# Mutating a minibinder against UPF0102 protein H0T73_09090

The target, UPF0102 protein H0T73_09090 from Chloroflexota (possibly one domain of it): MGRRDLHARGNRGELWAARALRAAGYRILARRWRIPGGEIDLIAEDGDGYAFVEVKTRQDHRFGSPEAAVGRRKLARLHRAAEQWLADEVGDAPVAWRVDVVAVEMDAHQGALPRRITIFRYFEV

The starting design, a 68-residue minibinder: DEEKDFLVMIAALFLLNPKKKNITIDSDMAKSLSSKKAKKAVKKLVEKALKKSSSSSKFAKEALELLE

The predicted pose of the binder on its target:
């Protein structure tokens, strides 16, 4: 088991989220995009426009579902980052965009399939 | 393999339910594709959905490749 395998295990939930979105017809444009005060896990587009995606992963079900941890403050920070990305990459043209959440419930056994993936399109608190 | 079946199920659910906001797939649903009969049925449903959508060839092609 090499160092690359440990890094892949560390990113497994996000990798599965990206795979799921691609299977659902999204095109992934960027990953882990950062500004001061914000980060977007995945930036994608589909036929409806741009999707700014928060990935929530949980291996231990200690407290509710993974998406329950996405609150109003988190969404506000994500919205600010999304608007900055749009200004940088698209400019002032009006474009359709939204926030999506991908909840990934991983199995405790390494290498196994996710237990469950849920894609929440147009996520609102 | 099991990963392919999981991804195929996601693709199929999205193609067949384009207006749904929330799509959930669990490992038990993906395991239902382990039979050749189930895979053939899902393939036919995906192909039927593609004929209704004249524009969605890319991800539908990927879904069909996963079924092979």
């Amino acid at each position: 088991m090499g160092r690359r395998d440990l890094h892949a295990r560390g990113n497994r939930g996000e990798l599965w989220a990206a795979r799921a979105l691609r299977a659902a017809g999204y095109r992934i444009l960027a990953r882990r995009w950062r500004i001061p005060g914000g980060e977007i896990d995945l930036i994608a587009e589909d036929g409806d426009g741009y999707a700014f995606v928060e990935v929530k992963t949980r291996q231990d079900h200690r407290f509710g579902s993974p998406e329950a941890a996405v609150g109003r403050r988190k969404l506000a920070r994500l919205h600010r980052a999304a608007e900055q990305w749009l200004a940088d990459e698209v400019g002032d043209a009006p474009v359709a965009w939204r926030v999506d959440v991908v909840a990934v419930e991983m199995d405790a056994h390494q290498g196994a399939l996710p237990r469950r993936i849920t894609i929440f399109r147009y996520f609102e608190v | 393999d099991e990963e392919k079946d999981f991804l195929v199920m996601i693709a199929a659910l999205f193609l067949l339910n384009p207006k749904k906001k929330n799509i959930t797939i669990d490992s038990d649903m993906a395991k239902s594709l382990s039979s050749k009969k189930a895979k053939k049925a899902v393939k036919k449903l995906v192909e039927k959905a593609l004929k209704k959508s004249s524009s969605s060839s890319k991800f539908a092609k990927e879904a069909l490749e996963l079924l092979e």

The target's site combines a helix, bearing Trp16, Arg19, Ala20, Ala23 and Ala24, with a strand from Arg115 to Phe120 and its flanking loops. The binder's first helix lies against the target helix, and its strand pairs with the target strand through backbone hydrogen bonds. All structures, and all verdicts on how a mutation affects binding, are computed rather than measured.

## Phe6Ile, Ile10Arg and Asn22Phe

Q: In the binder's first helix, Phe6 touches target Leu113, Pro114 and Ile117, and Ile10 covers target Ala20, Ala23 and Ala24. On the binder's strand, Asn22 meets target Phe120. How do isoleucine, arginine and phenylalanine fare in their places?

A: The design ranks far lower than the start, which remains the running best. No reliable pose emerges. Burying a charge against alanines is plausibly costly, but any of these mutations could contribute.

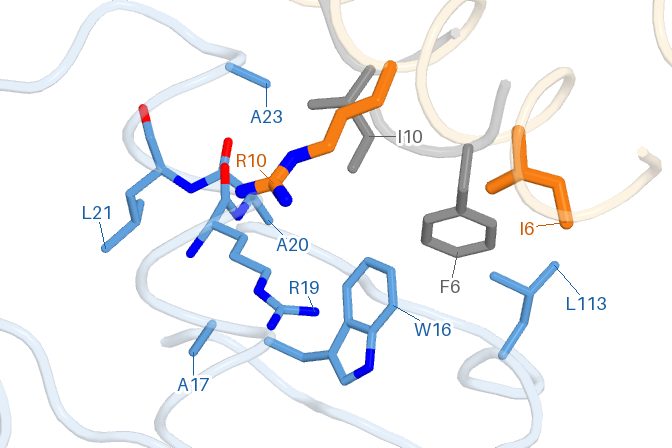
Phe6Ile and Ile10Arg overlaid on the earlier pose near target Trp16, Ala20 and Leu113, with old side chains gray, new ones orange and target residues blue. Each close-up shows one of several predicted models, with close polar atoms joined by dashes; the text goes by what most predictions agree on, which may be fewer bonds.

## Glu3Arg

Q: Glu3, early in the binder's first helix, touches target Trp16 and Leu113 and forms a salt bridge with Arg19. What does reversing its charge do?

A: Predicted affinity is lower, so Glu3 stays. Arginine still touches target Trp16 and Leu113 but loses the bridge, and its positive charge probably repels Arg19.

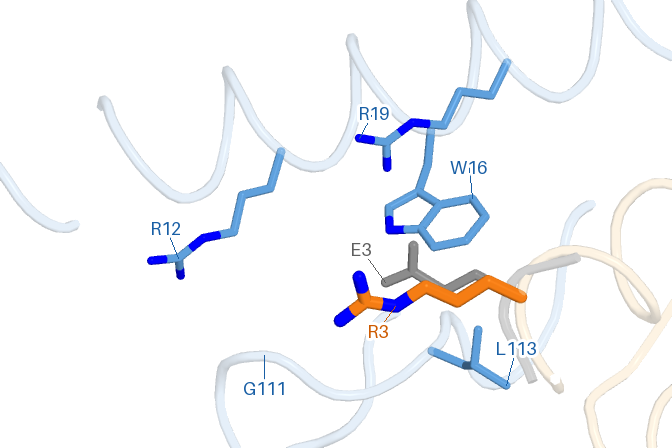
Glu3Arg beside target Trp16, Arg19 and Leu113.

## Phe6Trp, Asn22Gln and Ser27Thr

Q: Binder Phe6 rests against target Leu113, Pro114 and Ile117, and binder Asn22 against target Phe120. Ser27, in the binder's second helix, shares a backbone hydrogen bond with target Arg115. What if each becomes a larger relative?

A: The predicted effect is positive, making this the running best. Trp6 contacts target Trp16, Pro114, Arg115 and Ile117, Gln22 adds target Thr118, and Thr27 gains a hydrogen bond to the Arg115 backbone. The broader ring may help span the target's helix and strand, though its contribution is not isolated.

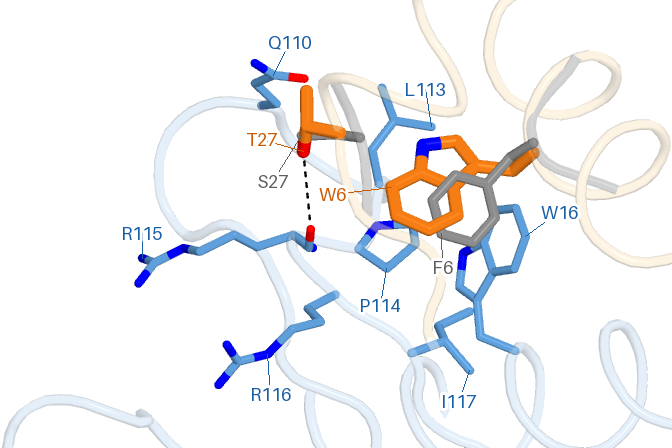
Phe6Trp and Ser27Thr among target Trp16, Pro114, Arg115 and Ile117.

## Trp6Arg

Q: Binder Trp6 sits among target Trp16, Pro114, Arg115 and Ile117. How does arginine compare?

A: It is predicted to bind far worse, and Trp6 is kept. Arg6 gains a salt bridge to target Asp107 and a hydrogen bond to the Pro114 backbone, but leaves Arg115 and Ile117. These polar links apparently cannot replace a broad ring on a largely hydrophobic patch.

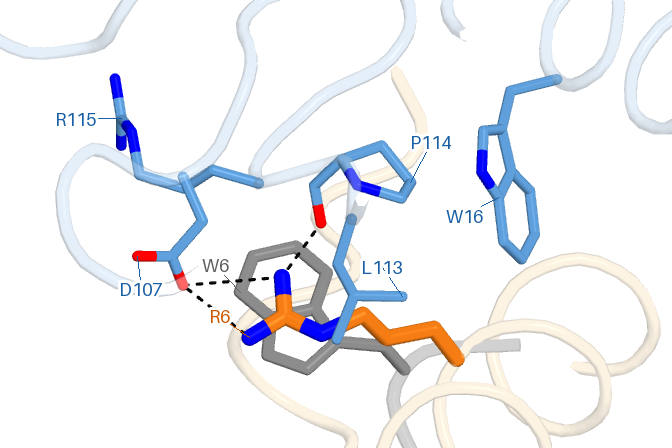
Trp6Arg near target Trp16, Asp107 and Pro114, with the old binder overlaid on the new pose.

## Glu3Asp

Q: Binder Glu3 touches target Trp16 and pairs with Arg19. What happens with a shorter acid?

A: The ranking hardly moves, and Glu3 stays. Aspartate keeps both partners and the salt bridge, suggesting that either length fits.

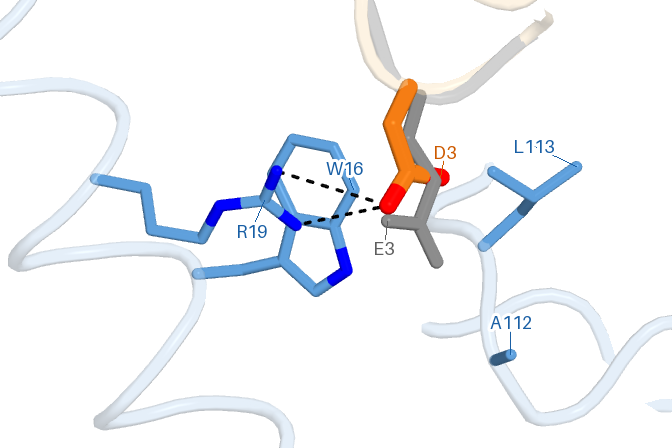
Glu3Asp next to target Trp16 and Arg19.

## Lys21Arg, Gln22Asn and Phe59Gly

Q: Binder loop residue Lys21 shares a backbone hydrogen bond with target Arg121 and touches Tyr122. Binder Gln22 meets target Thr118 and Phe120, while Phe59, in the binder's fourth helix, covers target Ala24 and Gly25. What does mutating all three do?

A: The predicted effect is neutral, and none is kept. Arg21 adds hydrogen bonds to the target backbone at Arg121 and Tyr122, Asn22 loses target Thr118, and Gly59 only grazes the surface. Gains and losses may cancel, or each may be small.

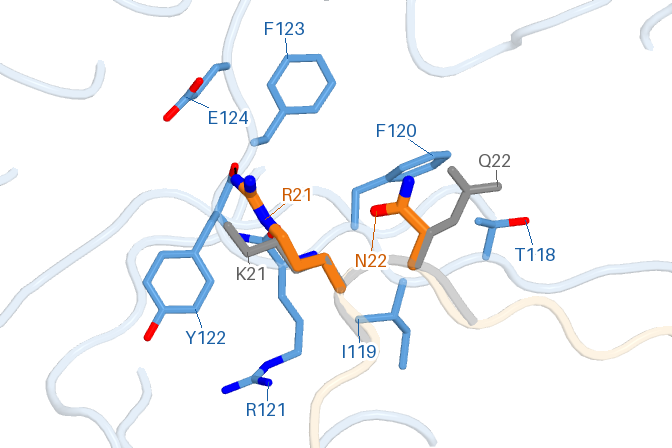
Lys21Arg and Gln22Asn along target Thr118, Phe120, Arg121 and Tyr122.

## Leu15Val

Q: Leu15, in the binder's first helix, has no consistent contact with the target. How does valine fare?

A: The design ranks higher and becomes the running best. Val15 also lacks a lasting target partner, so the contacts do not explain the gain.

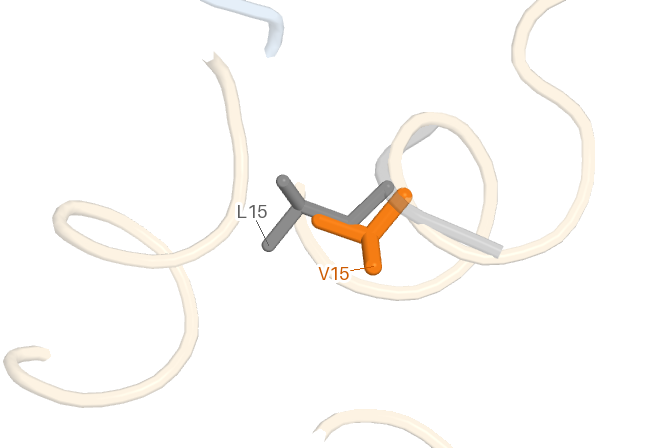
Leu15Val, with no target residue near enough to draw.

## Ile10Phe and Asp26Val

Q: Binder Ile10 lies against target Ala20 and Ala23, while Asp26, on the binder's strand, brushes target Arg115 and Arg116. What follows from phenylalanine and valine here?

A: Predicted affinity is much lower, and both are dropped. Phe10 trades target Ala23 for Ile117 and Ile119, and Val26 leans on target Arg116. The ring may be too bulky, or removing an acid near two arginines may hurt.

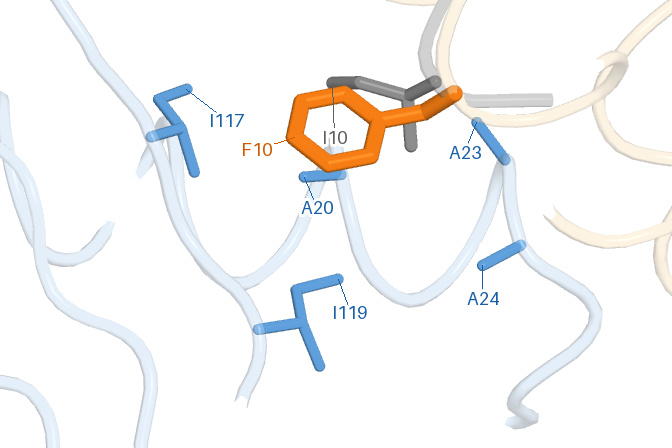
Ile10Phe among target Ala20, Ala23, Ile117 and Ile119.

## Gln22Asp and Ile25Val

Q: On the binder's strand, Gln22 touches target Thr118 and Phe120, and Ile25 pairs its backbone with target Ile117. What if both are shortened, one to an acid?

A: The design is predicted to bind about equally well, so the running best stands. Asp22 retains only target Phe120, and Val25 preserves the backbone bond, which may matter more than these side chains.

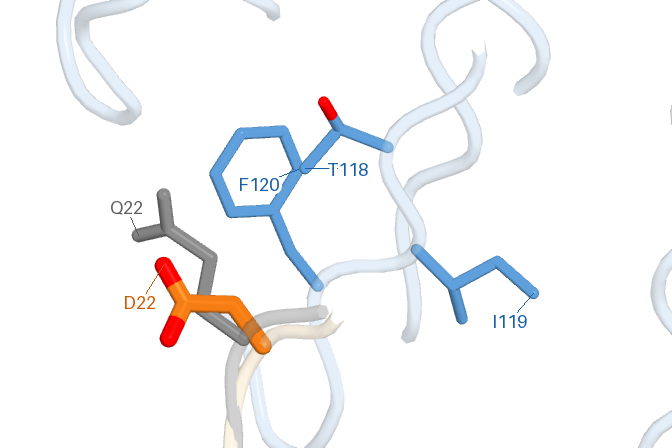
Gln22Asp beside target Thr118, Ile119 and Phe120.

## Trp6Phe, Thr27Ser and Met29Glu

Q: Binder Trp6 contacts target Trp16, Pro114, Arg115 and Ile117. In the binder's second helix, Thr27 bonds to target Arg115, while Met29 has no regular target partner. How does this triple mutation fare?

A: The predicted effect is negative, and it is set aside. Phe6 exchanges target Arg115 for Leu113, Ser27 keeps the hydrogen bonds, and Glu29 finds no lasting partner. Binder Asp26 gains a salt bridge to target Arg116. The smaller ring is a possible cause, but is not isolated.

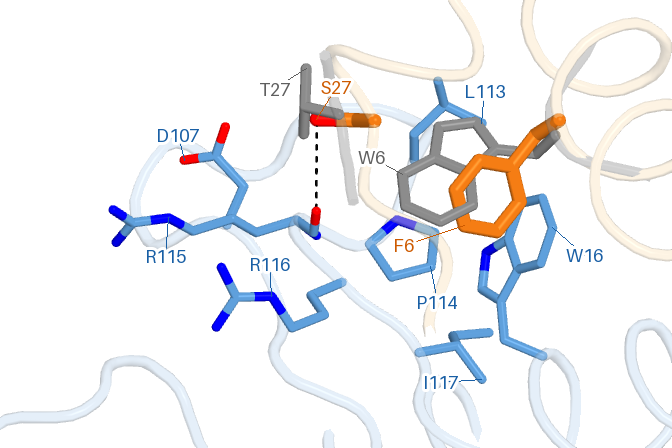
Trp6Phe and Thr27Ser near target Trp16, Leu113, Arg115 and Ile117.

## Leu7His

Q: Leu7, in the binder's first helix, nestles against target Trp16, Arg19 and Ala23. What does histidine do there?

A: The design ranks far lower, so Leu7 remains. His7 touches only target Ala23. A flat, polar ring probably fits this surface less well than branched, hydrophobic leucine.

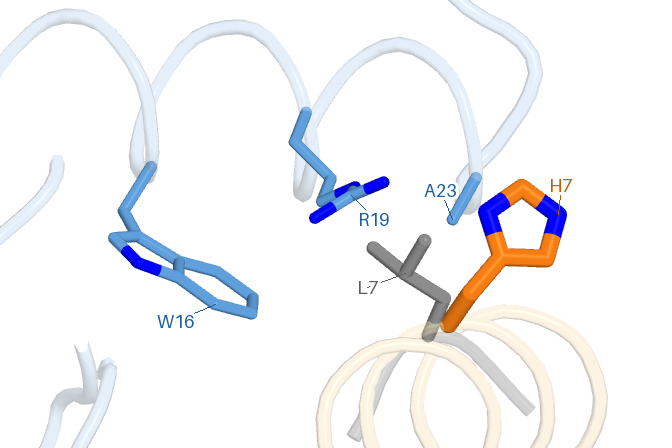
Leu7His facing target Trp16, Arg19 and Ala23.

## Thr27Ser

Q: Binder Thr27 bonds to the backbone of target Arg115 through both backbone and side chain. What does serine alone change?

A: Predicted affinity is essentially unchanged, and Thr27 stays. Ser27 keeps just the backbone pairing, so threonine's methyl group and extra bond appear dispensable.

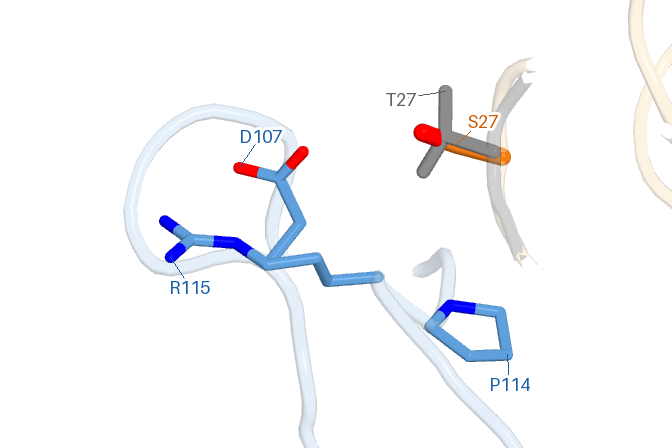
Thr27Ser near target Asp107, Pro114 and Arg115.

## Trp6Phe and Gln22Trp

Q: Binder Trp6 spans target Trp16, Pro114, Arg115 and Ile117, and binder Gln22 meets target Thr118 and Phe120. What if the former shrinks and the latter grows?

A: The design is predicted to bind worse, and neither is kept. Phe6 loses target Trp16 and Arg115, Trp22 loses target Thr118, and binder Lys58 nears the like charge of target Arg121. Both designs reverting to Phe6 rank lower, which suggests a preference for tryptophan without isolating it.

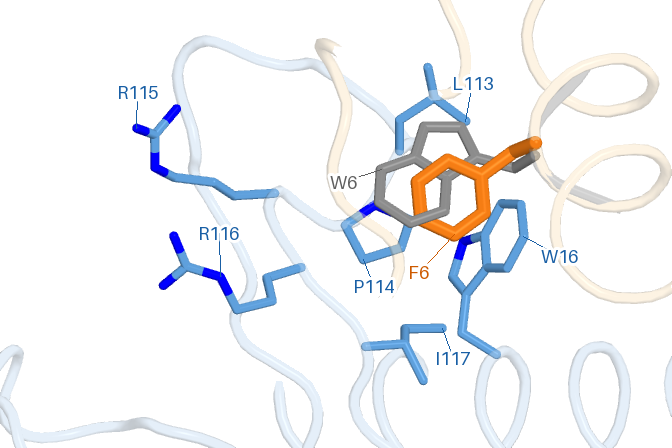
Trp6Phe among target Trp16, Leu113, Pro114 and Ile117.

## Val8Ala and Ile25Val

Q: Val8, in the binder's first helix, makes no persistent target contact, and binder Ile25 pairs with the backbone of target Ile117. What does trimming both do?

A: Predicted affinity is higher, giving a new running best. Ala8 stays off the interface and Val25 keeps its bond. Binder Trp6 gains target Arg116, and binder Ala11 replaces Ile10 against target Ala23. The binder may settle differently, but neither mutation can be credited alone.

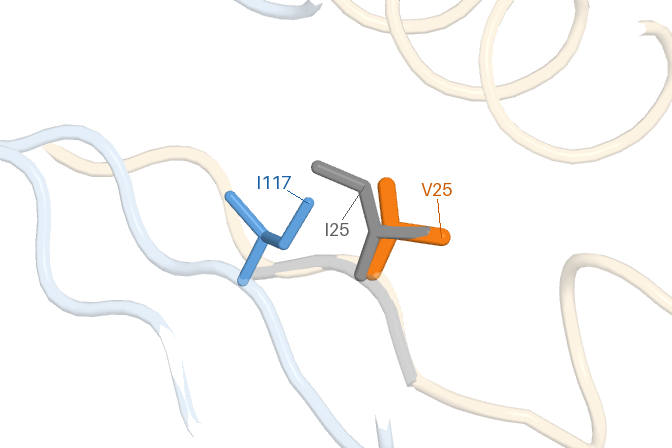
Ile25Val opposite target Ile117.

## Phe59Val

Q: Binder Phe59 now touches target Ala24. How does the smaller valine compare?

A: It ranks about level, and Phe59 stays. Val59 makes the same contact, so a ring seems unnecessary here.

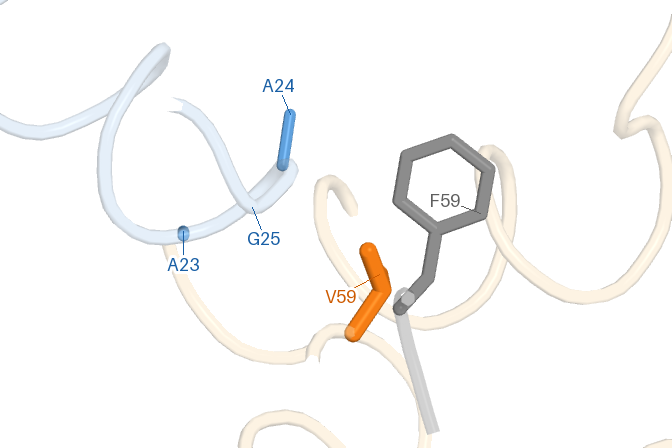
Phe59Val by target Ala23, Ala24 and Gly25.

## Phe14Lys

Q: Phe14, in the binder's first helix, contacts target Ala24, Ile119 and Arg121. What happens with lysine?

A: The design is predicted to bind better and becomes the running best. Lys14 keeps target Ala24, loses Ile119 and sits near the like charge of Arg121, so its own contacts do not explain the result. Binder Ile10 regains target Ala23 and Ala24, perhaps because removing the ring lets the helices fit more closely.

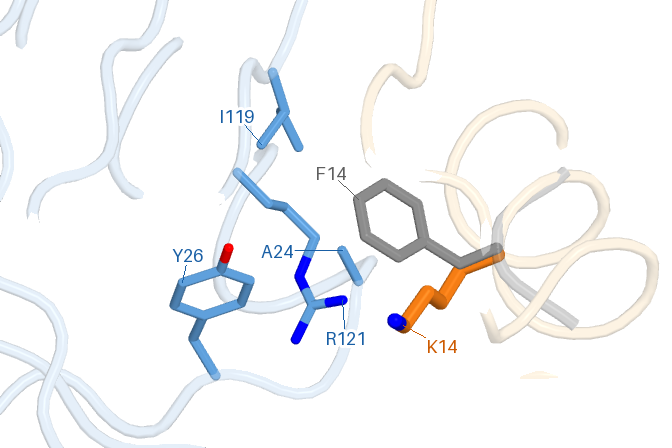
Phe14Lys near target Ala24, Ile119 and Arg121.

## Glu3Asn

Q: Binder Glu3 still touches target Trp16 and bridges to Arg19. What does a neutral amide do?

A: Predicted binding is about the same, and Glu3 is retained. Asn3 keeps target Trp16 without the salt bridge, suggesting that arginine's earlier penalty reflects its own charge or bulk more than the missing bridge.

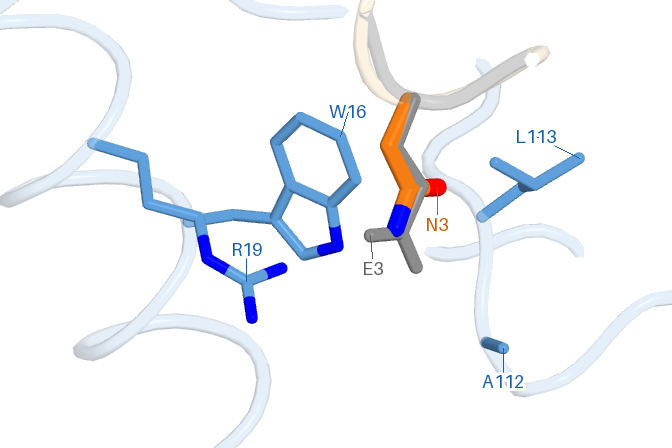
Glu3Asn beside target Trp16 and Arg19.

## The overall best design

The best design carries Phe6Trp, Val8Ala, Phe14Lys, Leu15Val, Asn22Gln, Ile25Val and Ser27Thr. It ranks far higher than the start, with a confidently predicted interface.

Its sequence: DEEKDWLAMIAALKVLNPKKKQITVDTDMAKSLSSKKAKKAVKKLVEKALKKSSSSSKFAKEALELLE

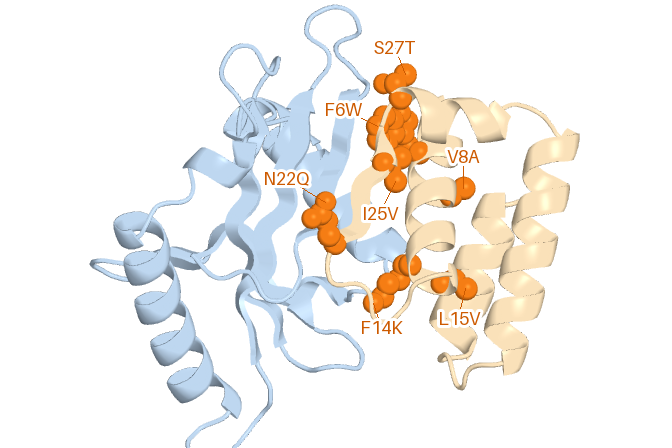
The final complex, with the target pale blue, the binder pale orange and side chains that differ from the start as orange spheres.

## What this target wants from a binder

The predictions favor a hydrophobic face on the binder's first helix: a large aromatic, probably tryptophan, at 6 between target Trp16 and Ile117, leucine at 7 against the target helix, and isoleucine at 10 over the target's alanines. Backbone hydrogen bonds from binder positions 21, 23, 25 and 27 to target Arg121, Ile119, Ile117 and Arg115 carry the other side of the modelled interface.

The binder's edges look more tolerant. Position 3 accepts an acid or asparagine, 27 serine or threonine, and 59 valine or phenylalanine. Lysine is favored over phenylalanine at 14, and valine over leucine at 15.

The predictions disfavor arginine at binder positions 3 and 6, and histidine at 7. Charged or bulky residues at 10 also look risky, although that evidence comes only from combined mutations.